# Nanobody substitutions against a bacterial PIN domain-containing protein

Target PIN domain-containing protein: MISVLDASALLAYLHQEPGWEAVRKAVGGGYVGAVNWSEVAQKTAHRGLDVGQVRGLLEEVGLSIVPFTSEQAETTALLWEKTRNNGLSLADRSCLALAIVRNATVFTTDRVWAELDLGLDIRVVR

Starting nanobody (VHH), numbered sequentially: QVQLVESGGGLVQVGGSLRLSCVVSGSIRSFLSMGWYRQAPGKRREMVADISIFLDTKYAGSVKGRFTISRDNAKKTSYLQMNNVKPEDTGVYYCRLTLLGDYWGQGTQVTVSS

Folding the sequences together gives this model.
């Protein structure tokens, strides 16, 4: 199983919020897009914590932070029509685009994502 | 290869204070959470306190308001400040670290005497 995690899933893992155990199982060998990593890094920096240490943890447990490519950007753009009424941000759609390109299972805490008809396996971990 | 070394245990009078430390050594650079568990003779090991890499804390009800967990990520160290100790706090205190799996220290004895 190829896993892609959005920022909310990674934050649940880092905070050890409800559902973090399911994320723990997915993080090893899993992926996060650079856009979604930026969201996690921003929350880390805002709390006055060392972004490098959080990155080090995630890489230590086997998570790969992957670039946002032009192919992914095009896929992200094409997702807008299918997701416009669900309140998904650019960052949310970039996560979904990565999952499409990688044929991956998506982990998120946002139940709205379970309503999307995108041909993806979307697991809500809350 | 990864070692957790507890220190600071010993004898403390009822109502007194004690500070436990746990230092992580070896190949591990970073970790999700650190915690402290304790085990009294004839009882199950129970969670005392836990702290995430984001510094979120959890406490057992029996120690809330009396114990404080903290961590220094740069030093790979967790601290348990035990204030206003009671006889029921007597036991072996184990440091726990969480990454992909759990790692445990050998434990340090805390004995509360009157």
């Amino acid at each position: 199983m190829i896993s892609v995690l959005d920022a909310s899933a990674l934050l649940a893992y880092l905070h050890q919020e409800p559902g973090w155990e399911a994320v723990r199982k997915a993080v090893g060998g899993g992926y996060v897009g650079a856009v979604n990593w930026s969201e996690v890094a921003q929350k880390t920096a805002h709390r006055g914590l060392d972004v490098g240490q959080v990155r080090g943890l995630l890489e230590e447990v086997g998570l790969s932070i992957v670039p946002f490519t032009s192919e992914q950007a095009e896929t992200t753009a094409l997702l807008w029509e299918k997701t416009r009424n669900n309140g998904l941000s650019l960052a949310d759609r970039s996560c979904l685009a990565l999952a499409i390109v990688r044929n991956a299972t998506v982990f998120t805490t946002d139940r709205v994502w379970a309503e999307l008809d995108l041909g993806l396996d979307i697991r809500v971990v809350r | 290869q990864v070692q957790l070394v507890e220190s600071g245990g010993g004898l403390v009078q009822v109502g007194g204070s004690l500070r436990l430390s746990c230092v992580v050594s070896g190949s591990i650079r970073s970790f999700l959470s650190m915690g402290w568990y304790r085990q009294a003779p004839g009882k199950r090991r129970e969670m005392v306190a836990d702290i995430s890499i984001f510094l979120d804390t959890k406490y057992a009800g029996s120690v809330k308001g009396r114990f404080t967990i903290s961590r220094d990520n740069a030093k790979k160290t967790s601290y348990l400040q035990m204030n206003n100790v009671k006889p029921e706090d007597t036991g072996v205190y184990y440091c726990r670290l969480t990454l992909l799996g759990d790692y445990w220290g050998q434990g340090t004895q805390v004995t509360v005497s009157s």

All structures and effects were computed rather than measured, with each effect reflecting how a predicted interface was rated.

## I53N and F54Y

Combining I53N and F54Y in CDR2 ranked far worse, so the starting nanobody remained the working design. Ile53 had rested against target Leu14, Val54 and Leu57, and Phe54 against target Leu11, Leu14, His15, Thr44, Arg47 and Leu49. The variant could not be placed reliably. Added polarity may have suited this largely hydrophobic patch poorly, although neither substitution was isolated.

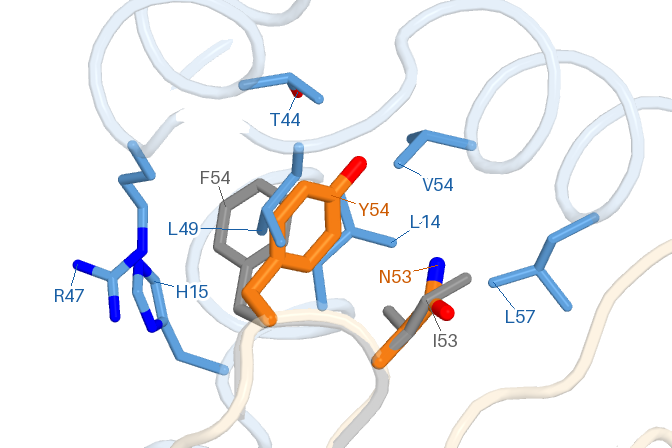
I53N and F54Y laid onto the earlier pose near target Leu14, Arg47 and Leu57, with old side chains gray, new ones orange and target residues blue. Each close-up shows one of several predicted models, with close polar atoms joined by dashes; a bond that most other predictions lack is treated as absent in the text.

## F54M and L100S

The modelled interface improved with F54M in CDR2 and L100S in CDR3, and both entered the working design. Met54 kept the phenylalanine's contacts except target Leu11, including its backbone hydrogen bond to Arg47. Ser100 still bonded through its backbone to target Arg24 but left Val61. Flexible methionine may have fitted more easily, but the contacts did not explain the gain or assign it to either substitution.

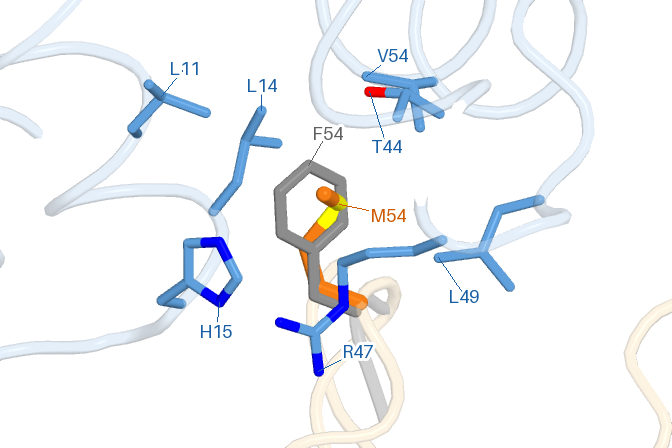
F54M near target Leu11, Leu14, His15, Thr44, Arg47 and Leu49.

## L32I and S33T

The CDR1 pair L32I and S33T ranked worse and was dropped. Ile32 retained target Tyr13, Leu14, Gln16 and Leu57 but lost Trp20, while Thr33 preserved the hydrogen bond to Gln16. Binder Ser30 and framework Asn73 lost their bonds to target Gln53. Two adjacent β-branched side chains may have shifted the loop.

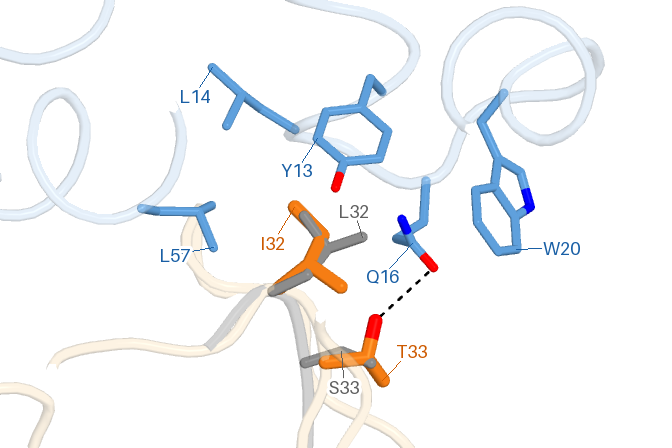
L32I and S33T near target Tyr13, Leu14, Gln16, Trp20 and Leu57.

## S52N

S52N in CDR2 was expected to enhance affinity and was carried forward. Serine had only grazed the target, whereas asparagine hydrogen-bonded to target Gln16 and the His15 backbone, probably because its amide reached farther. Binder Gly101 also gained a backbone bond to target Arg24, while Met54 lost contact with target Thr44.

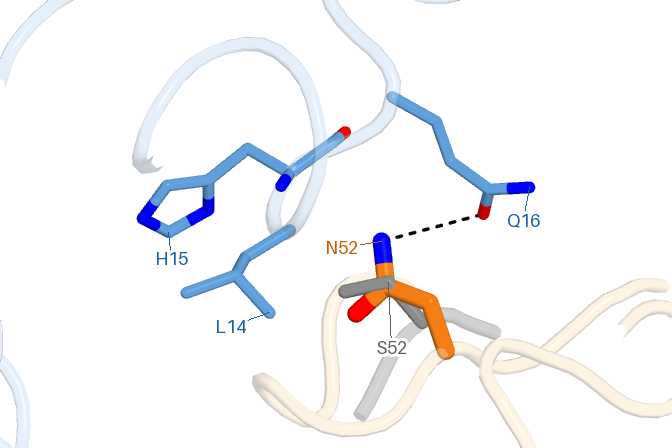
S52N beside target Leu14, His15 and Gln16.

## R29N and D56Y

With R29N in CDR1 and D56Y in CDR2, the modelled interface deteriorated, and neither was kept. Asn29 gained a backbone hydrogen bond to target Glu60, which arginine had scarcely contacted. Asp56 had formed a hydrogen bond to target His15 and a salt bridge with Arg47. Tyrosine lay against both and hydrogen-bonded to Arg47, but its lack of charge was a plausible cost.

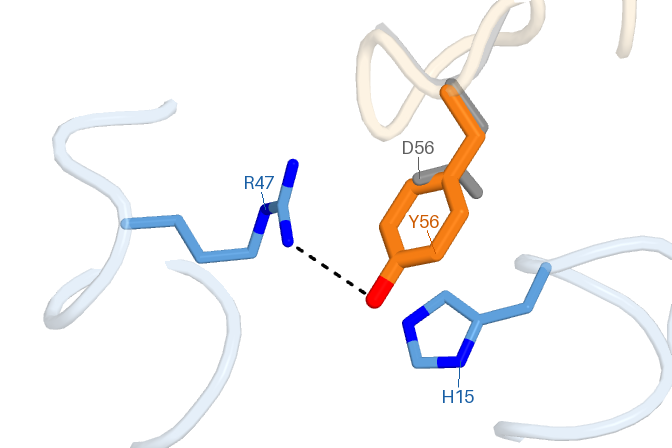
D56Y beside target His15 and Arg47.

## D56S

D56S alone ranked worse, so aspartate stayed. Short, neutral serine only brushed target His15 and lost the Arg47 salt bridge, while binder Ser100 lost its bond to target Arg24. This single substitution pointed to the value of the carboxylate at position 56.

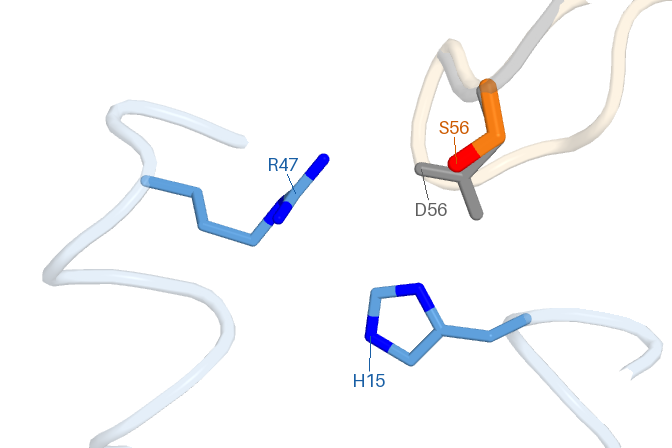
D56S beside target His15 and Arg47.

## L32H and D102E

Pairing L32H in CDR1 with D102E in CDR3 was expected to reduce affinity and was not adopted. His32 kept most of the leucine's packing and hydrogen-bonded to the backbone of target Tyr13 and Leu14. Glu102, though still acidic, lost the salt bridge with target Arg24 and found no stable partner. Bonds from binder Ser33 to target Gln16 and binder Gly101 to Arg24 also disappeared. These losses may have outweighed the new bonds.

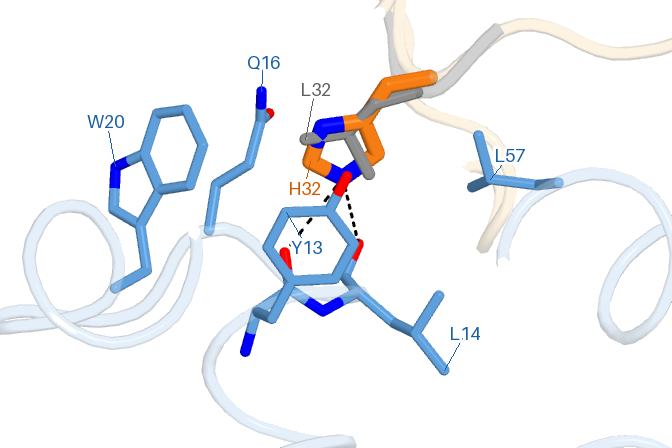
L32H among target Tyr13, Leu14, Gln16, Trp20 and Leu57.

## L99P

The L99P variant in CDR3 ranked worse and was set aside. Proline exchanged the leucine's packing against target Glu60 and Val61 for packing and a backbone bond with Arg24. Binder Gly101 and Asp102 lost their links to Arg24, and binder Ser33 its bond to target Gln16, suggesting that the rigid ring had reshaped the loop.

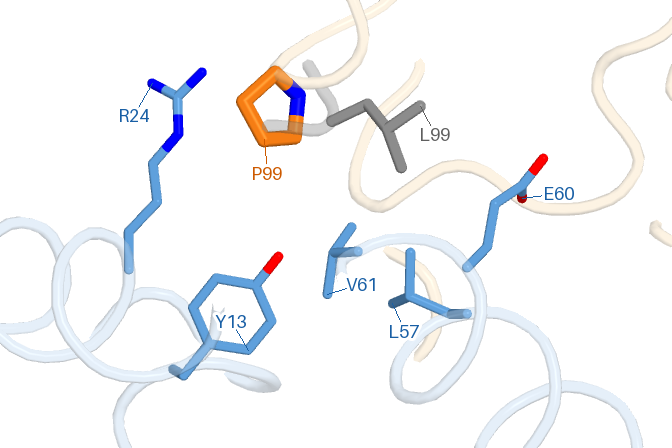
L99P near target Arg24, Glu60 and Val61.

## S30F and T98Q

S30F in CDR1 with T98Q in CDR3 left the ranking about level, and the working design stood. Phe30 extended the serine's contact with target Leu57 to Gln53, Gly56 and Glu60. Gln98 hydrogen-bonded to target Gln16 and leaned on Trp20, both of which threonine had only skimmed. Lost bonds from binder Ser33 and Gly101 may have offset these gains.

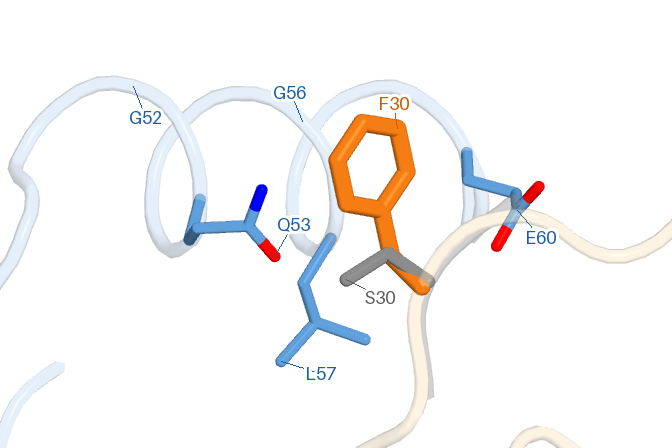
S30F near target Gln53, Gly56, Leu57 and Glu60.

## S100A

Predicted affinity was essentially unchanged by S100A, and serine was retained. Alanine made the same backbone hydrogen bond to target Arg24, so the hydroxyl appeared dispensable.

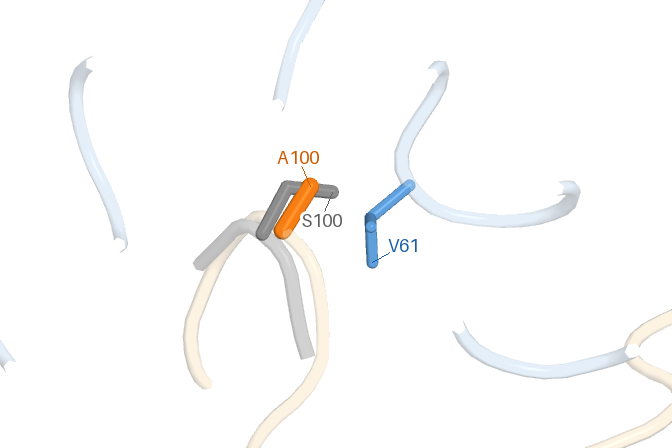
S100A near target Val61.

## R29K

R29K ranked about the same and was not carried forward. Lysine preserved the positive charge and added a backbone hydrogen bond to target Glu60, evidently with little effect.

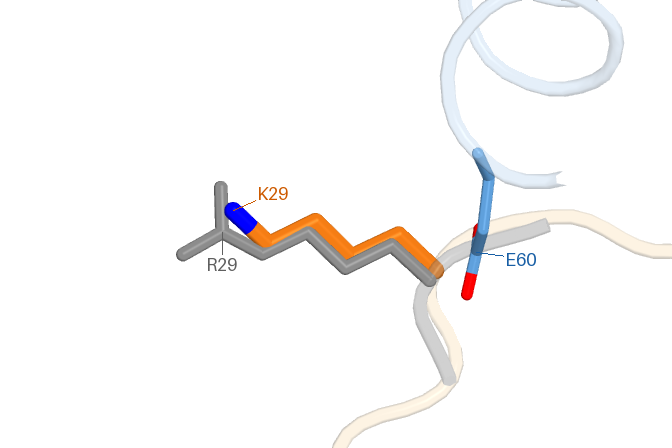
R29K beside target Glu60.

## L55F and D56P

The modelled interface deteriorated with L55F and D56P in CDR2, and both were discarded. Phe55 contacted target His15 instead of Leu49, Pro56 made no lasting contact, and binder Asn52 lost its bond to the His15 backbone. New bonds from CDR1 to target Glu60 apparently failed to compensate for these changes, which included the loss of the Arg47 salt bridge.

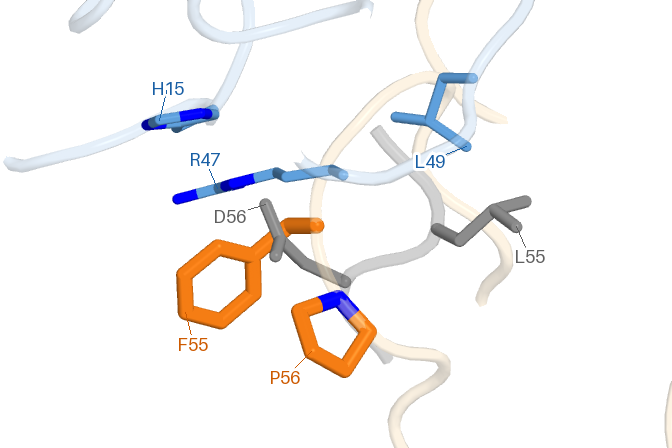
L55F and D56P near target His15, Arg47 and Leu49.

## L99M

L99M made no appreciable difference to the ranking, so leucine stayed. Methionine preserved the packing against target Glu60 and Val61. It gained a backbone bond to target Arg24 as binder Ser100 lost one, plausibly an even exchange.

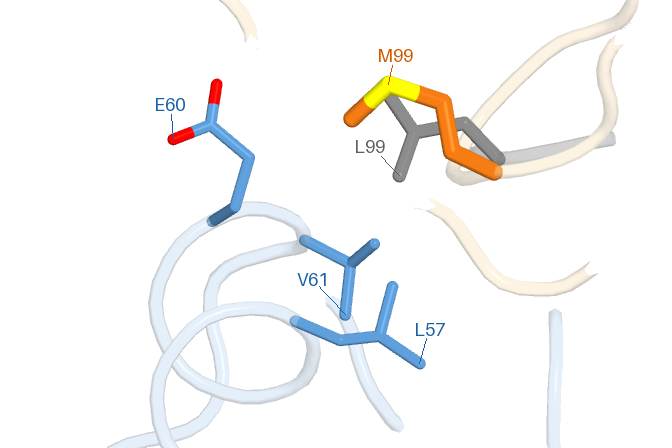
L99M near target Leu57, Glu60 and Val61.

## L32E and S33Q

Together, L32E and S33Q were expected to reduce affinity and were rejected. Glu32 formed a hydrogen bond to target Tyr13 and a salt bridge with Arg24, but stopped packing against Leu14, Gln16 and Trp20. Gln33 kept the bond to Gln16, whereas binder Asn52 lost its own, and binder Ser100 and Gly101 lost theirs to Arg24. The new side chains may have competed for partners already engaged.

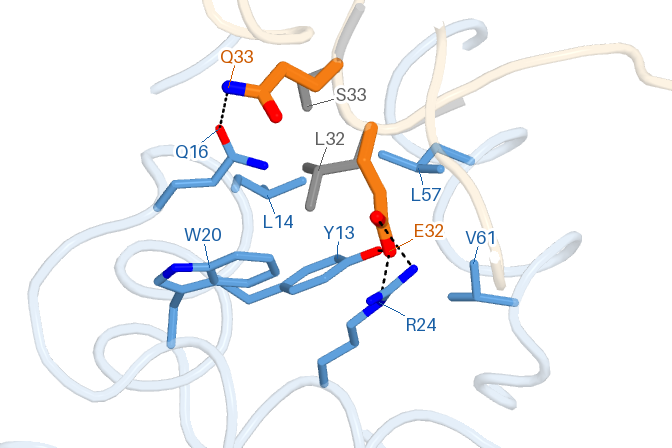
L32E and S33Q near target Tyr13, Leu14, Gln16, Trp20 and Arg24.

## K58F

The K58F variant in CDR2 ranked on a par with the working design and was not kept. Lysine by then only grazed target Gln16, and phenylalanine was similarly marginal beside His15 and Gln16, consistent with a peripheral position.

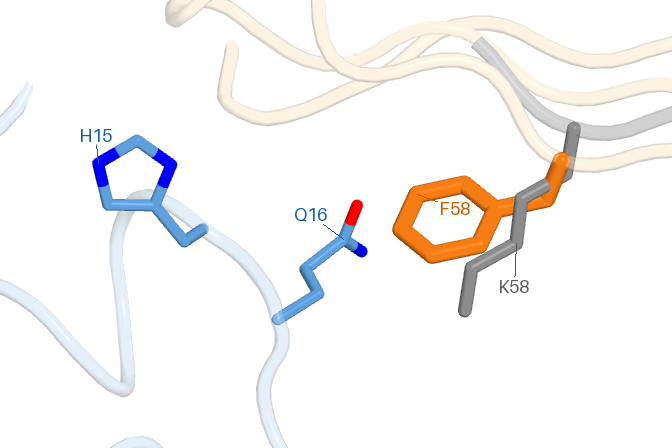
K58F near target His15 and Gln16.

## N52G and D56V

Introducing N52G and D56V gave a worse ranking, and neither was retained. Glycine could not reproduce the asparagine's bonds to target His15 and Gln16, and valine lost the aspartate's His15 bond and Arg47 salt bridge. Binder Met54 regained contact with target Thr44, seemingly a poor return for two polar anchors.

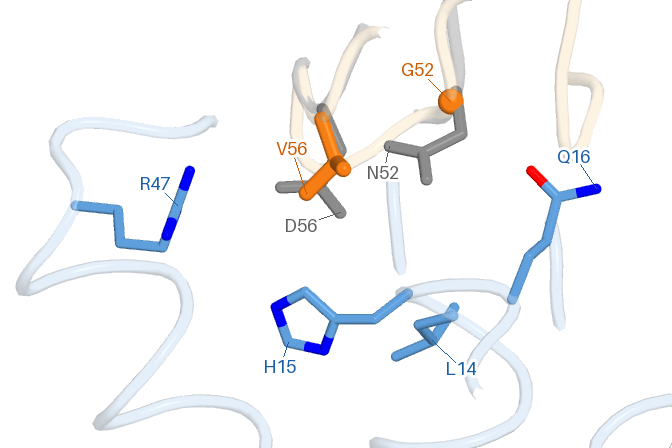
N52G and D56V near target His15, Gln16 and Arg47.

## L99H

L99H improved the modelled interface and joined the working design. Histidine kept the packing against target Glu60 and Val61, hydrogen-bonded to Glu60 and added a backbone bond to Arg24. Binder Arg29 and Ser30 gained backbone bonds to Glu60, and binder Ser100 now touched Val61. Because proline and methionine had also bonded to Arg24, the likelier advantage was engaging Glu60 without costing neighbouring contacts.

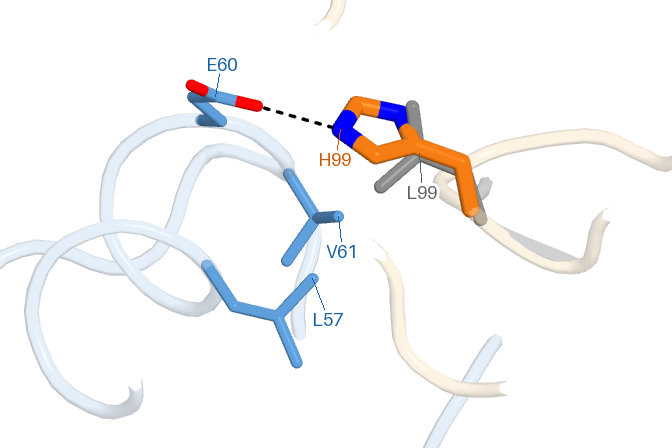
L99H near target Leu57, Glu60 and Val61.

## Final design and target preferences

The best design carried S52N, F54M, L99H and L100S. It ranked far better than the start, and its interface was predicted with confidence.

Final nanobody: QVQLVESGGGLVQVGGSLRLSCVVSGSIRSFLSMGWYRQAPGKRREMVADINIMLDTKYAGSVKGRFTISRDNAKKTSYLQMNNVKPEDTGVYYCRLTHSGDYWGQGTQVTVSS

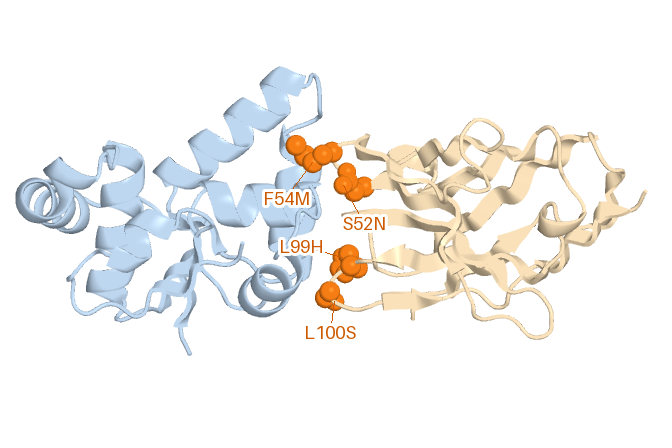
The final complex, with the target pale blue, the binder pale orange and side chains differing from the start as orange spheres.

The predictions favored nonpolar binder residues against the target's hydrophobic surface: Leu32 at Tyr13, Leu14 and Trp20, Ile53 at Val54 and Leu57, and Met54 and Leu55 at Leu49. These preferences rested on paired substitutions. Single substitutions gave firmer support to three polar binder residues: Asn52 for target His15 and Gln16, Asp56 for His15 and Arg47, and His99 for Glu60.

Target Arg24 was held by the binder backbone at positions 99 to 101 and by Asp102, with either serine or alanine tolerated at 100. Binder positions 29 and 58 accepted lysine and phenylalanine, respectively, without benefit. The predictions argued against removing the charge at 56, placing proline at 99, making 53 and 54 more polar together, or adding contacts at the expense of established bonds to target Gln16 and Arg24.